# Substitutions in a minibinder against the putative N-acetyltransferase YsnE

Target, YsnE from Alphaproteobacteria: MIEIHEADPTSDALRPLIEAHFAHGEAAGPAESNHTMDAQALAAEGIRFWAMFEDGQPVGCGALKALPDGTAEVKSVHIISKVRGRGLARQMMNHLTDEAGIQGVAALVLETGSEHLPEYAAARKLYERLGYSYCGPIFGYEDDPNSAFMRLALEPRK

Starting minibinder, 85 residues: MREYEIPPEIRRLLLELAAEAGGSEAERVPMSPEVAAYARSVREEARAEGDPSMHIAVELEGYRFMFEYSPFGRVSLDVSRLPAQ

Structure prediction before any mutation:
């Protein structure tokens, strides 16, 4: 059973998931390797963080960071490799969209790898299928040849 | 928390950004090329010492400057006021 819950990214239970997300495929480090500051950053005010659980085990995460222009940035969407290919990234993205709508957010924005990074093609296609359109840089970000920025306008909820 | 040296011109630029930002919540602010270059030098120093973090904070005069590094090479900056103690 898949469940998505708002969660504490600094908790011991989520540490392996957070470390896997920020490692970006780097070899597992020594026992002292950690991403404590990265987890603390996801716990900051203005960020809402959710974890995805399969039968009580953490398998994914995602976050929303509110921005000064009334949009929210989708951040830290990660599904562990063991359970990829099952539509779980889409399920997390749909959850974040629903929560942003409840929050009254005008649009969702995100950064992903550009066409210069072929390994992000699947992610770009997922976002396109979810209705995201390409746009200029997110508030406070600069252009970069390796970044693509995408935006999904949200309809007001009734 | 590790402390990093802040050159005088960078100190001035950071404090100008903090004066424009307001509250206890972290606020995304734009960076000049000089601050971005400083942020990258801080990450290079941390990486050389074995710190894999994608977020590095520097604290100055009651403010916290959180640099975030993307896997794509981009850096961004959030500023917040530290609680009074």
């Amino acid at each position: 059973m898949i469940e998505i819950h708002e969660a504490d990214p600094t908790s011991d239970a989520l540490r392996p998931l957070i470390e896997a997300h920020f490692a970006h495929g780097e070899a597992a480090g020594p026992a002292e390797s950690n991403h404590t500051m990265d987890a603390q950053a996801l716990a900051a005010e203005g960020i809402r963080f959710w974890a995805m659980f399969e039968d009580g085990q953490p398998v994914g995460c995602g976050a929303l960071k509110a921005l000064p222009d009334g949009t929210a940035e989708v951040k830290s969407v990660h599904i562990i490799s063991k359970v990829r290919g099952r539509g779980l990234a889409r399920q997390m993205m749909n959850h974040l969209t629903d929560e942003a709508g409840i929050q009254g957010v005008a649009a969702l924005v995100l950064e992903t790898g550009s066409e210069h990074l072929p390994e992000y093609a699947a992610a770009r296609k997922l976002y396109e299928r979810l209705g995201y359109s390409y746009c200029g840089p997110i508030f406070g970000y600069e252009d970069d040849p390796n970044s693509a920025f995408m935006r999904l306008a949200l309809e007001p909820r009734k | 928390m590790r402390e990093y040296e802040i050159p005088p011109e960078i100190r001035r630029l950071l404090l100008e950004l903090a004066a424009e930002a307001g509250g206890s919540e972290a606020e995304r602010v734009p960076m000049s090329p000089e601050v971005a270059a400083y942020a990258r030098s801080v990450r290079e120093e941390a990486r050389a010492e074995g710190d894999p973090s994608m977020h590095i904070a520097v604290e100055l005069e009651g403010y916290r400057f959180m640099f975030e590094y993307s896997p794509f090479g981009r850096v961004s900056l959030d500023v917040s006021r530290l609680p009074a103690q």

The site on the target includes a stretch bearing Phe22, His35, Met37 and Asp38, strands carrying the charged Lys65, Glu73, Lys75 and Glu111, and a loop with aromatic Phe139 and Tyr141 beside acidic Glu142 and Asp144. All structures and effects on binding here are computed, and none has been tested experimentally.

Each round alters the working design, the best so far, and is compared with it.

## Round 1: A26L

Is A26L predicted to raise binding? It is. In a binder loop, Ala26 only grazes target Glu45 and Lys65, whereas leucine rests against target Ala44. Binder Ser24 also gains a hydrogen bond to target Glu45. The longer nonpolar side chain probably seats the loop better, and A26L is kept.

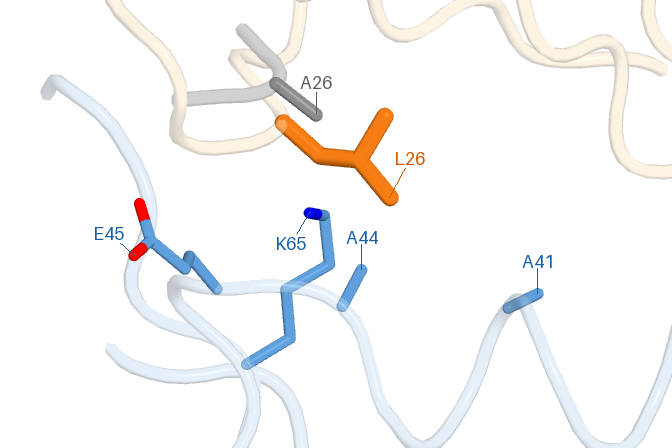
A26L near target Ala44, Glu45 and Lys65, with the old side chain gray, the new one orange and target residues blue. Throughout, dashed lines are the polar contacts of just the one model drawn; a bond that most other predictions lack is treated as absent in the text.

## Round 2: R28E

With R28E swapped in, does the modeled binder hold on any differently? Yes, it loses much of its hold. The loop arginine forms a salt bridge with target Glu73, hydrogen-bonds to the backbone of target Phe139, and lies against target Leu67 and Phe139 through Tyr141. Glutamate yields no reliable placement, plausibly because it turns the salt bridge into repulsion. Arg28 stays.

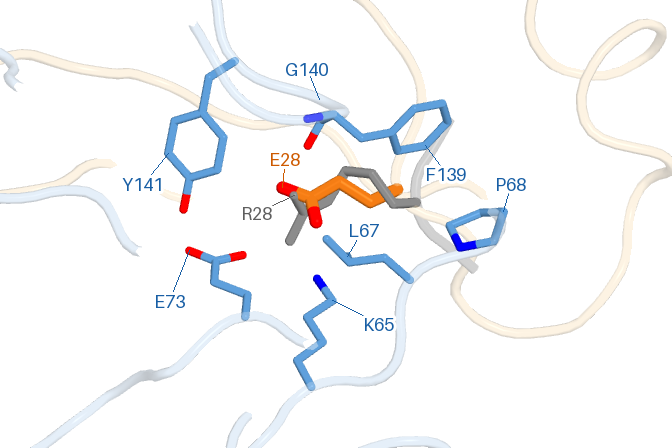
R28E among target Leu67, Glu73, Phe139 and Tyr141.

## Round 3: F72Q+R74V

Is the prediction for F72Q+R74V better, worse or a tie? Worse. The binder's loop residue Phe72 nestles among target residues including Leu117, Tyr120 and Asn146, while its strand residue Arg74 forms a salt bridge with target Glu111. The variant's position is uncertain, and neither substitution can be blamed separately. Both are dropped.

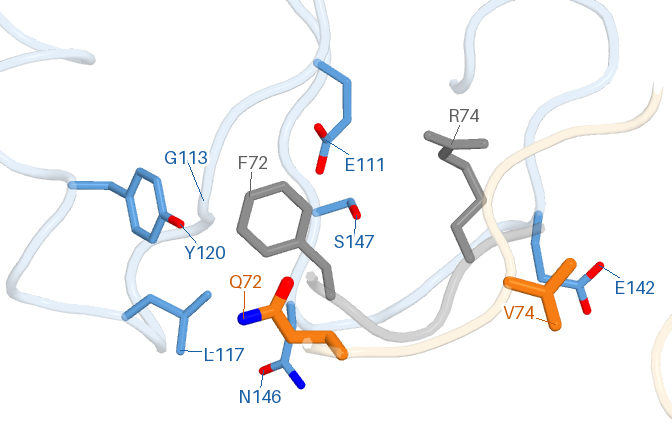
F72Q+R74V near target Glu111, Leu117, Tyr120 and Asn146.

## Round 4: R74Y

Does R74Y raise computed binding? It doesn't; it lowers it. Tyrosine reaches target Asp143 and Phe149 and hydrogen-bonds to the backbone of target Glu142, but gives up the salt bridge. Binder Ser24 and Arg28 also lose contact with target Glu45 and Tyr141, a hydrogen bond and packing respectively. The bulky ring may cost more than it adds, and it is not kept.

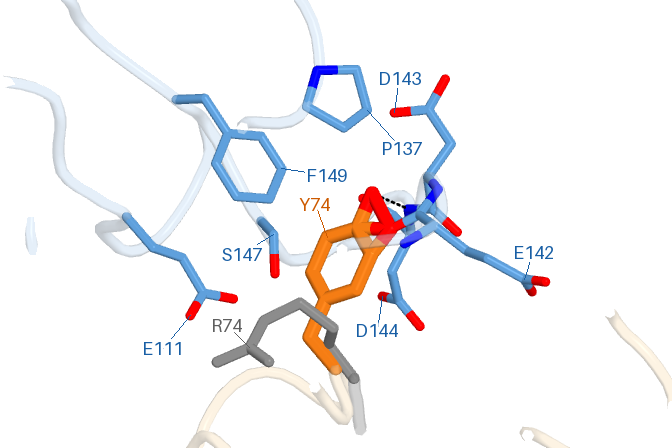
R74Y near target Glu111, Glu142, Asp143 and Phe149.

## Round 5: M54Q

Does M54Q change the predicted hold? Not really; it is about the same. Either loop residue leans on target Phe22 and hydrogen-bonds through its own backbone to target Asp38. Glutamine adds a hydrogen bond to the Phe22 backbone, perhaps merely replacing one to water. Met54 stays.

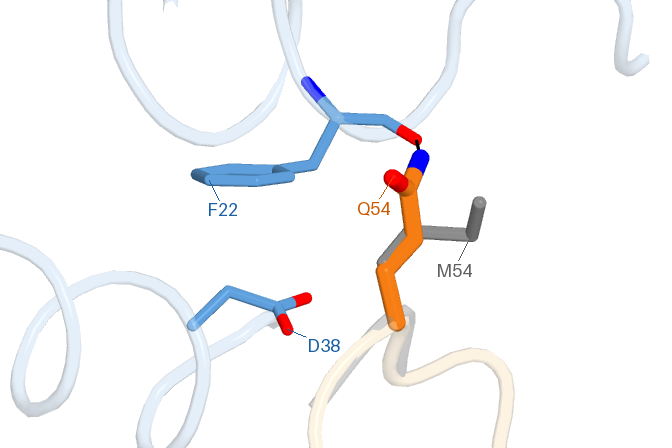
M54Q beside target Phe22 and Asp38.

## Round 6: G50R

Better, worse or a tie: what is expected of G50R? A tie. The loop glycine has no lasting contact with the target, and arginine only brushes target Glu32. Opposite charges that scarcely meet probably contribute little, and the working design is unchanged.

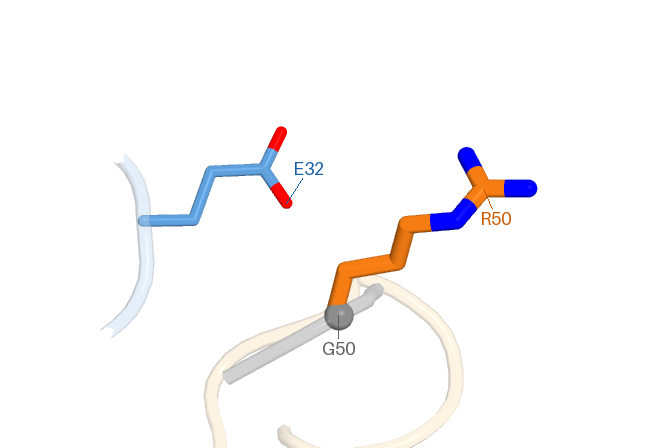
G50R near target Glu32.

## Round 7: P30R

Is P30R expected to strengthen binding? It is. The loop proline just skims target Gly140, while arginine lies against target Phe139, and binder Glu25 gains contact with target Gly46. Arginine's long chain and flat, charged tip suit aromatic rings, which may explain the gain. P30R is carried forward.

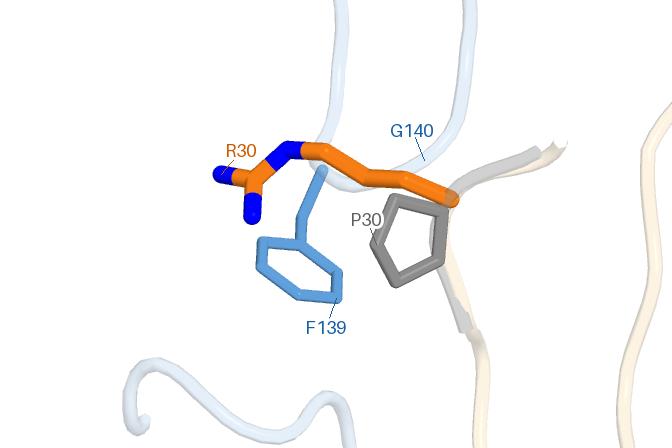
P30R beside target Phe139 and Gly140.

## Round 8: H55R+F72L

With H55R+F72L, is the modeled grip any different? Yes, it is far weaker. On the binder's first strand, His55 fits against target Phe22, Met37 and Ala41 and hydrogen-bonds to target Asp38 through both side chain and backbone. Arginine may fit poorly there, but the binder's Phe72 ring is removed too, and no dependable arrangement emerges to separate the effects. Neither is kept.

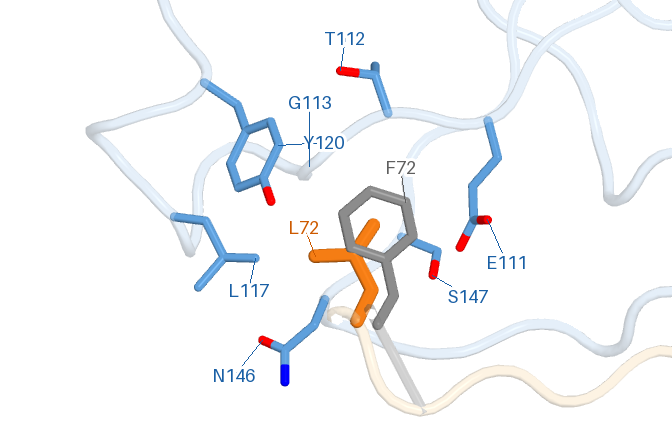
F72L near target Glu111, Leu117, Tyr120 and Asn146.

## Round 9: R74N

Is R74N computed to be better, worse or a tie? Better. Asparagine gives up the salt bridge to target Glu111, stays against target Tyr141, and hydrogen-bonds to the target's Ser147 and Glu142 backbone. Binder Ser70 now bonds to Glu111, though binder Arg28 leaves Tyr141. Tyrosine reaches the same backbone yet fares worse, so compact size and the bonds involving the serines may make the difference. R74N joins the working design.

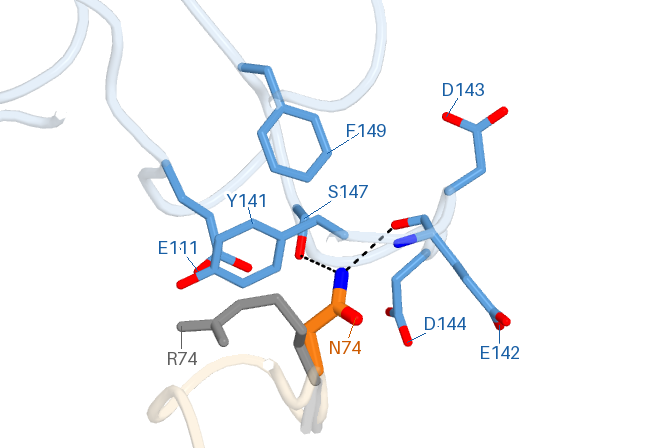
R74N near target Glu111, Tyr141, Glu142 and Ser147.

## Round 10: F72V

Does F72V raise predicted binding? It doesn't; binding is about flat. Valine keeps contact with target Leu117, Tyr120 and Asn146 but no longer reaches target Glu111 through Gly113. The ring's extra reach seems dispensable, although the working design is left as it is.

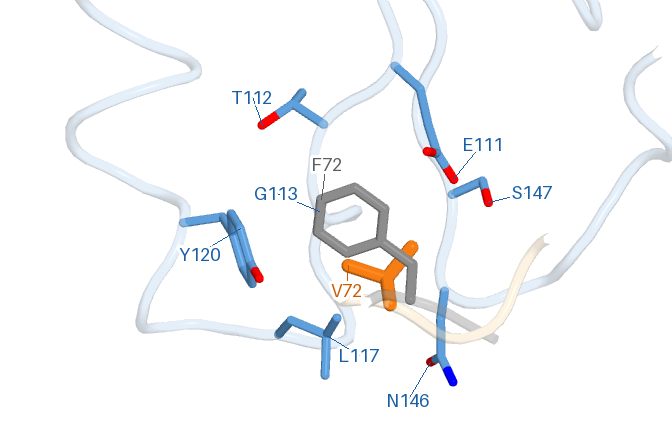
F72V near target Glu111, Gly113, Leu117 and Tyr120.

## Round 11: P52H

If P52H is swapped in, does the expected hold change? Not appreciably. The loop proline sits against target His35, while histidine makes only glancing contact with target Glu26, Ala28 and His35. This position appears to contribute little, and Pro52 stays.

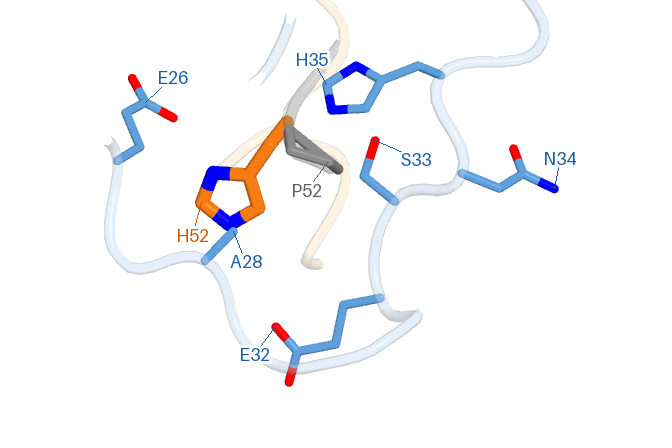
P52H near target Glu26, Ala28 and His35.

## Round 12: H55D

Better, worse or a tie: what is predicted for H55D? Far worse. Aspartate still touches target Met37 and bonds to the backbone of target Asp38, but it loses target Phe22 and Ala41 and brings a like charge beside Asp38. Binder Pro52, Met54 and Met66 lose interactions too, while binder Ser70 picks up target His35. Repulsion and loss of the ring probably unsettle the patch. His55 stays.

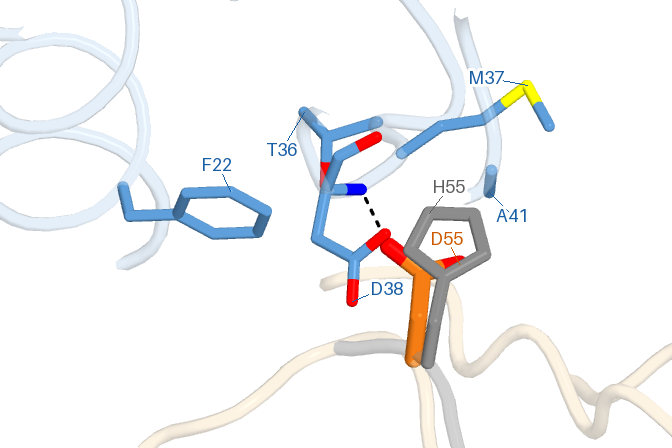
H55D among target Phe22, Met37, Asp38 and Ala41.

## Round 13: A57P+F72V

Does A57P+F72V improve modeled binding? It does. On the binder's first strand, Ala57 has no persistent target contact, but proline meets target Met37 as binder Met66 lets it go. Val72 again touches target Leu117, Tyr120 and Asn146, and Arg40, in a binder helix, gains a salt bridge to target Glu142. Since F72V alone ties on the same working design, the gain likely comes from adding proline, possibly in cooperation with valine. Both are kept.

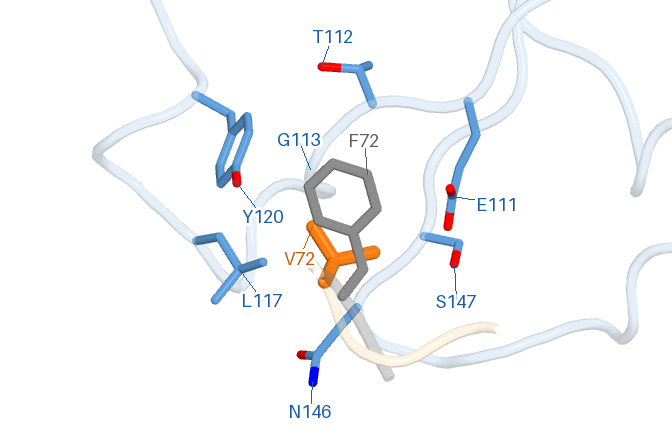
F72V beside target Leu117, Tyr120 and Asn146.

## Round 14: D78P

With D78P, is the binder expected to hold on differently? Yes, far less well. Asp78, on the binder's third strand, forms a salt bridge with target Lys65, which proline hardly reaches. Binder Arg28 also loses target Leu67, Pro68 and its bond to the Phe139 backbone. Besides removing the charge, proline lacks a backbone NH and may distort the strand. Asp78 stays.

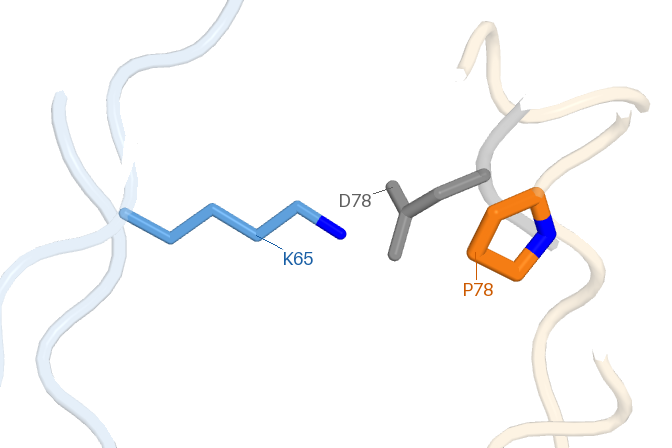
D78P beside target Lys65.

## Round 15: N74E

Is the prediction for N74E better, worse or a tie? Worse. Glutamate keeps contact with target Tyr141 and the bond to target Ser147, but places negative charge near target Glu111 and Asp144. Target Glu142 loses both its backbone bond to this position and its salt bridge with binder Arg40. Repulsion is a likely cause, and Asn74 stays.

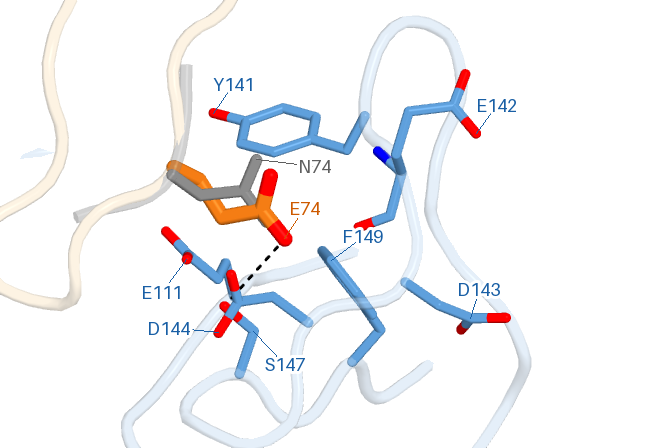
N74E near target Glu111, Glu142, Asp144 and Ser147.

## The resulting design

The best design carries A26L+P30R+A57P+F72V+R74N. It is predicted to bind far better than the start, with a confidently modeled interface.

Its sequence: MREYEIPPEIRRLLLELAAEAGGSELERVRMSPEVAAYARSVREEARAEGDPSMHIPVELEGYRFMFEYSPVGNVSLDVSRLPAQ

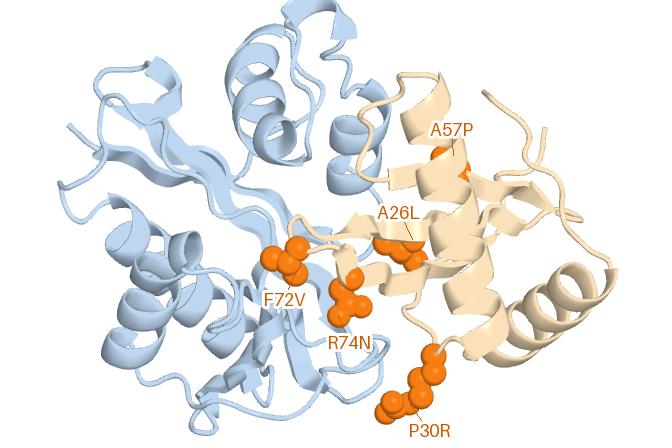
The final complex, with the target pale blue, the binder pale orange and side chains that differ from the start as orange spheres.

## What this target wants from a binder

The predictions favor an interface carried by binder Arg28, paired with target Glu73; binder His55, fitted against target Phe22 and bonded to Asp38; and binder Asp78, paired with target Lys65. Few alternatives are tried at these positions, so others may also serve.

Around them, the predictions favor a small, neutral hydrogen-bonding side chain at binder position 74, leucine at 26 against target Ala44, arginine at 30 against target Phe139, and probably proline at 57 against target Met37. Binder position 72 accepts nonpolar phenylalanine or valine, and the substitutions tried at 50, 52 and 54 matter little.

They argue against negative charge at binder positions 28, 55 and 74, each of which faces acidic target residues, and against a bulky tyrosine at 74 or proline at 78.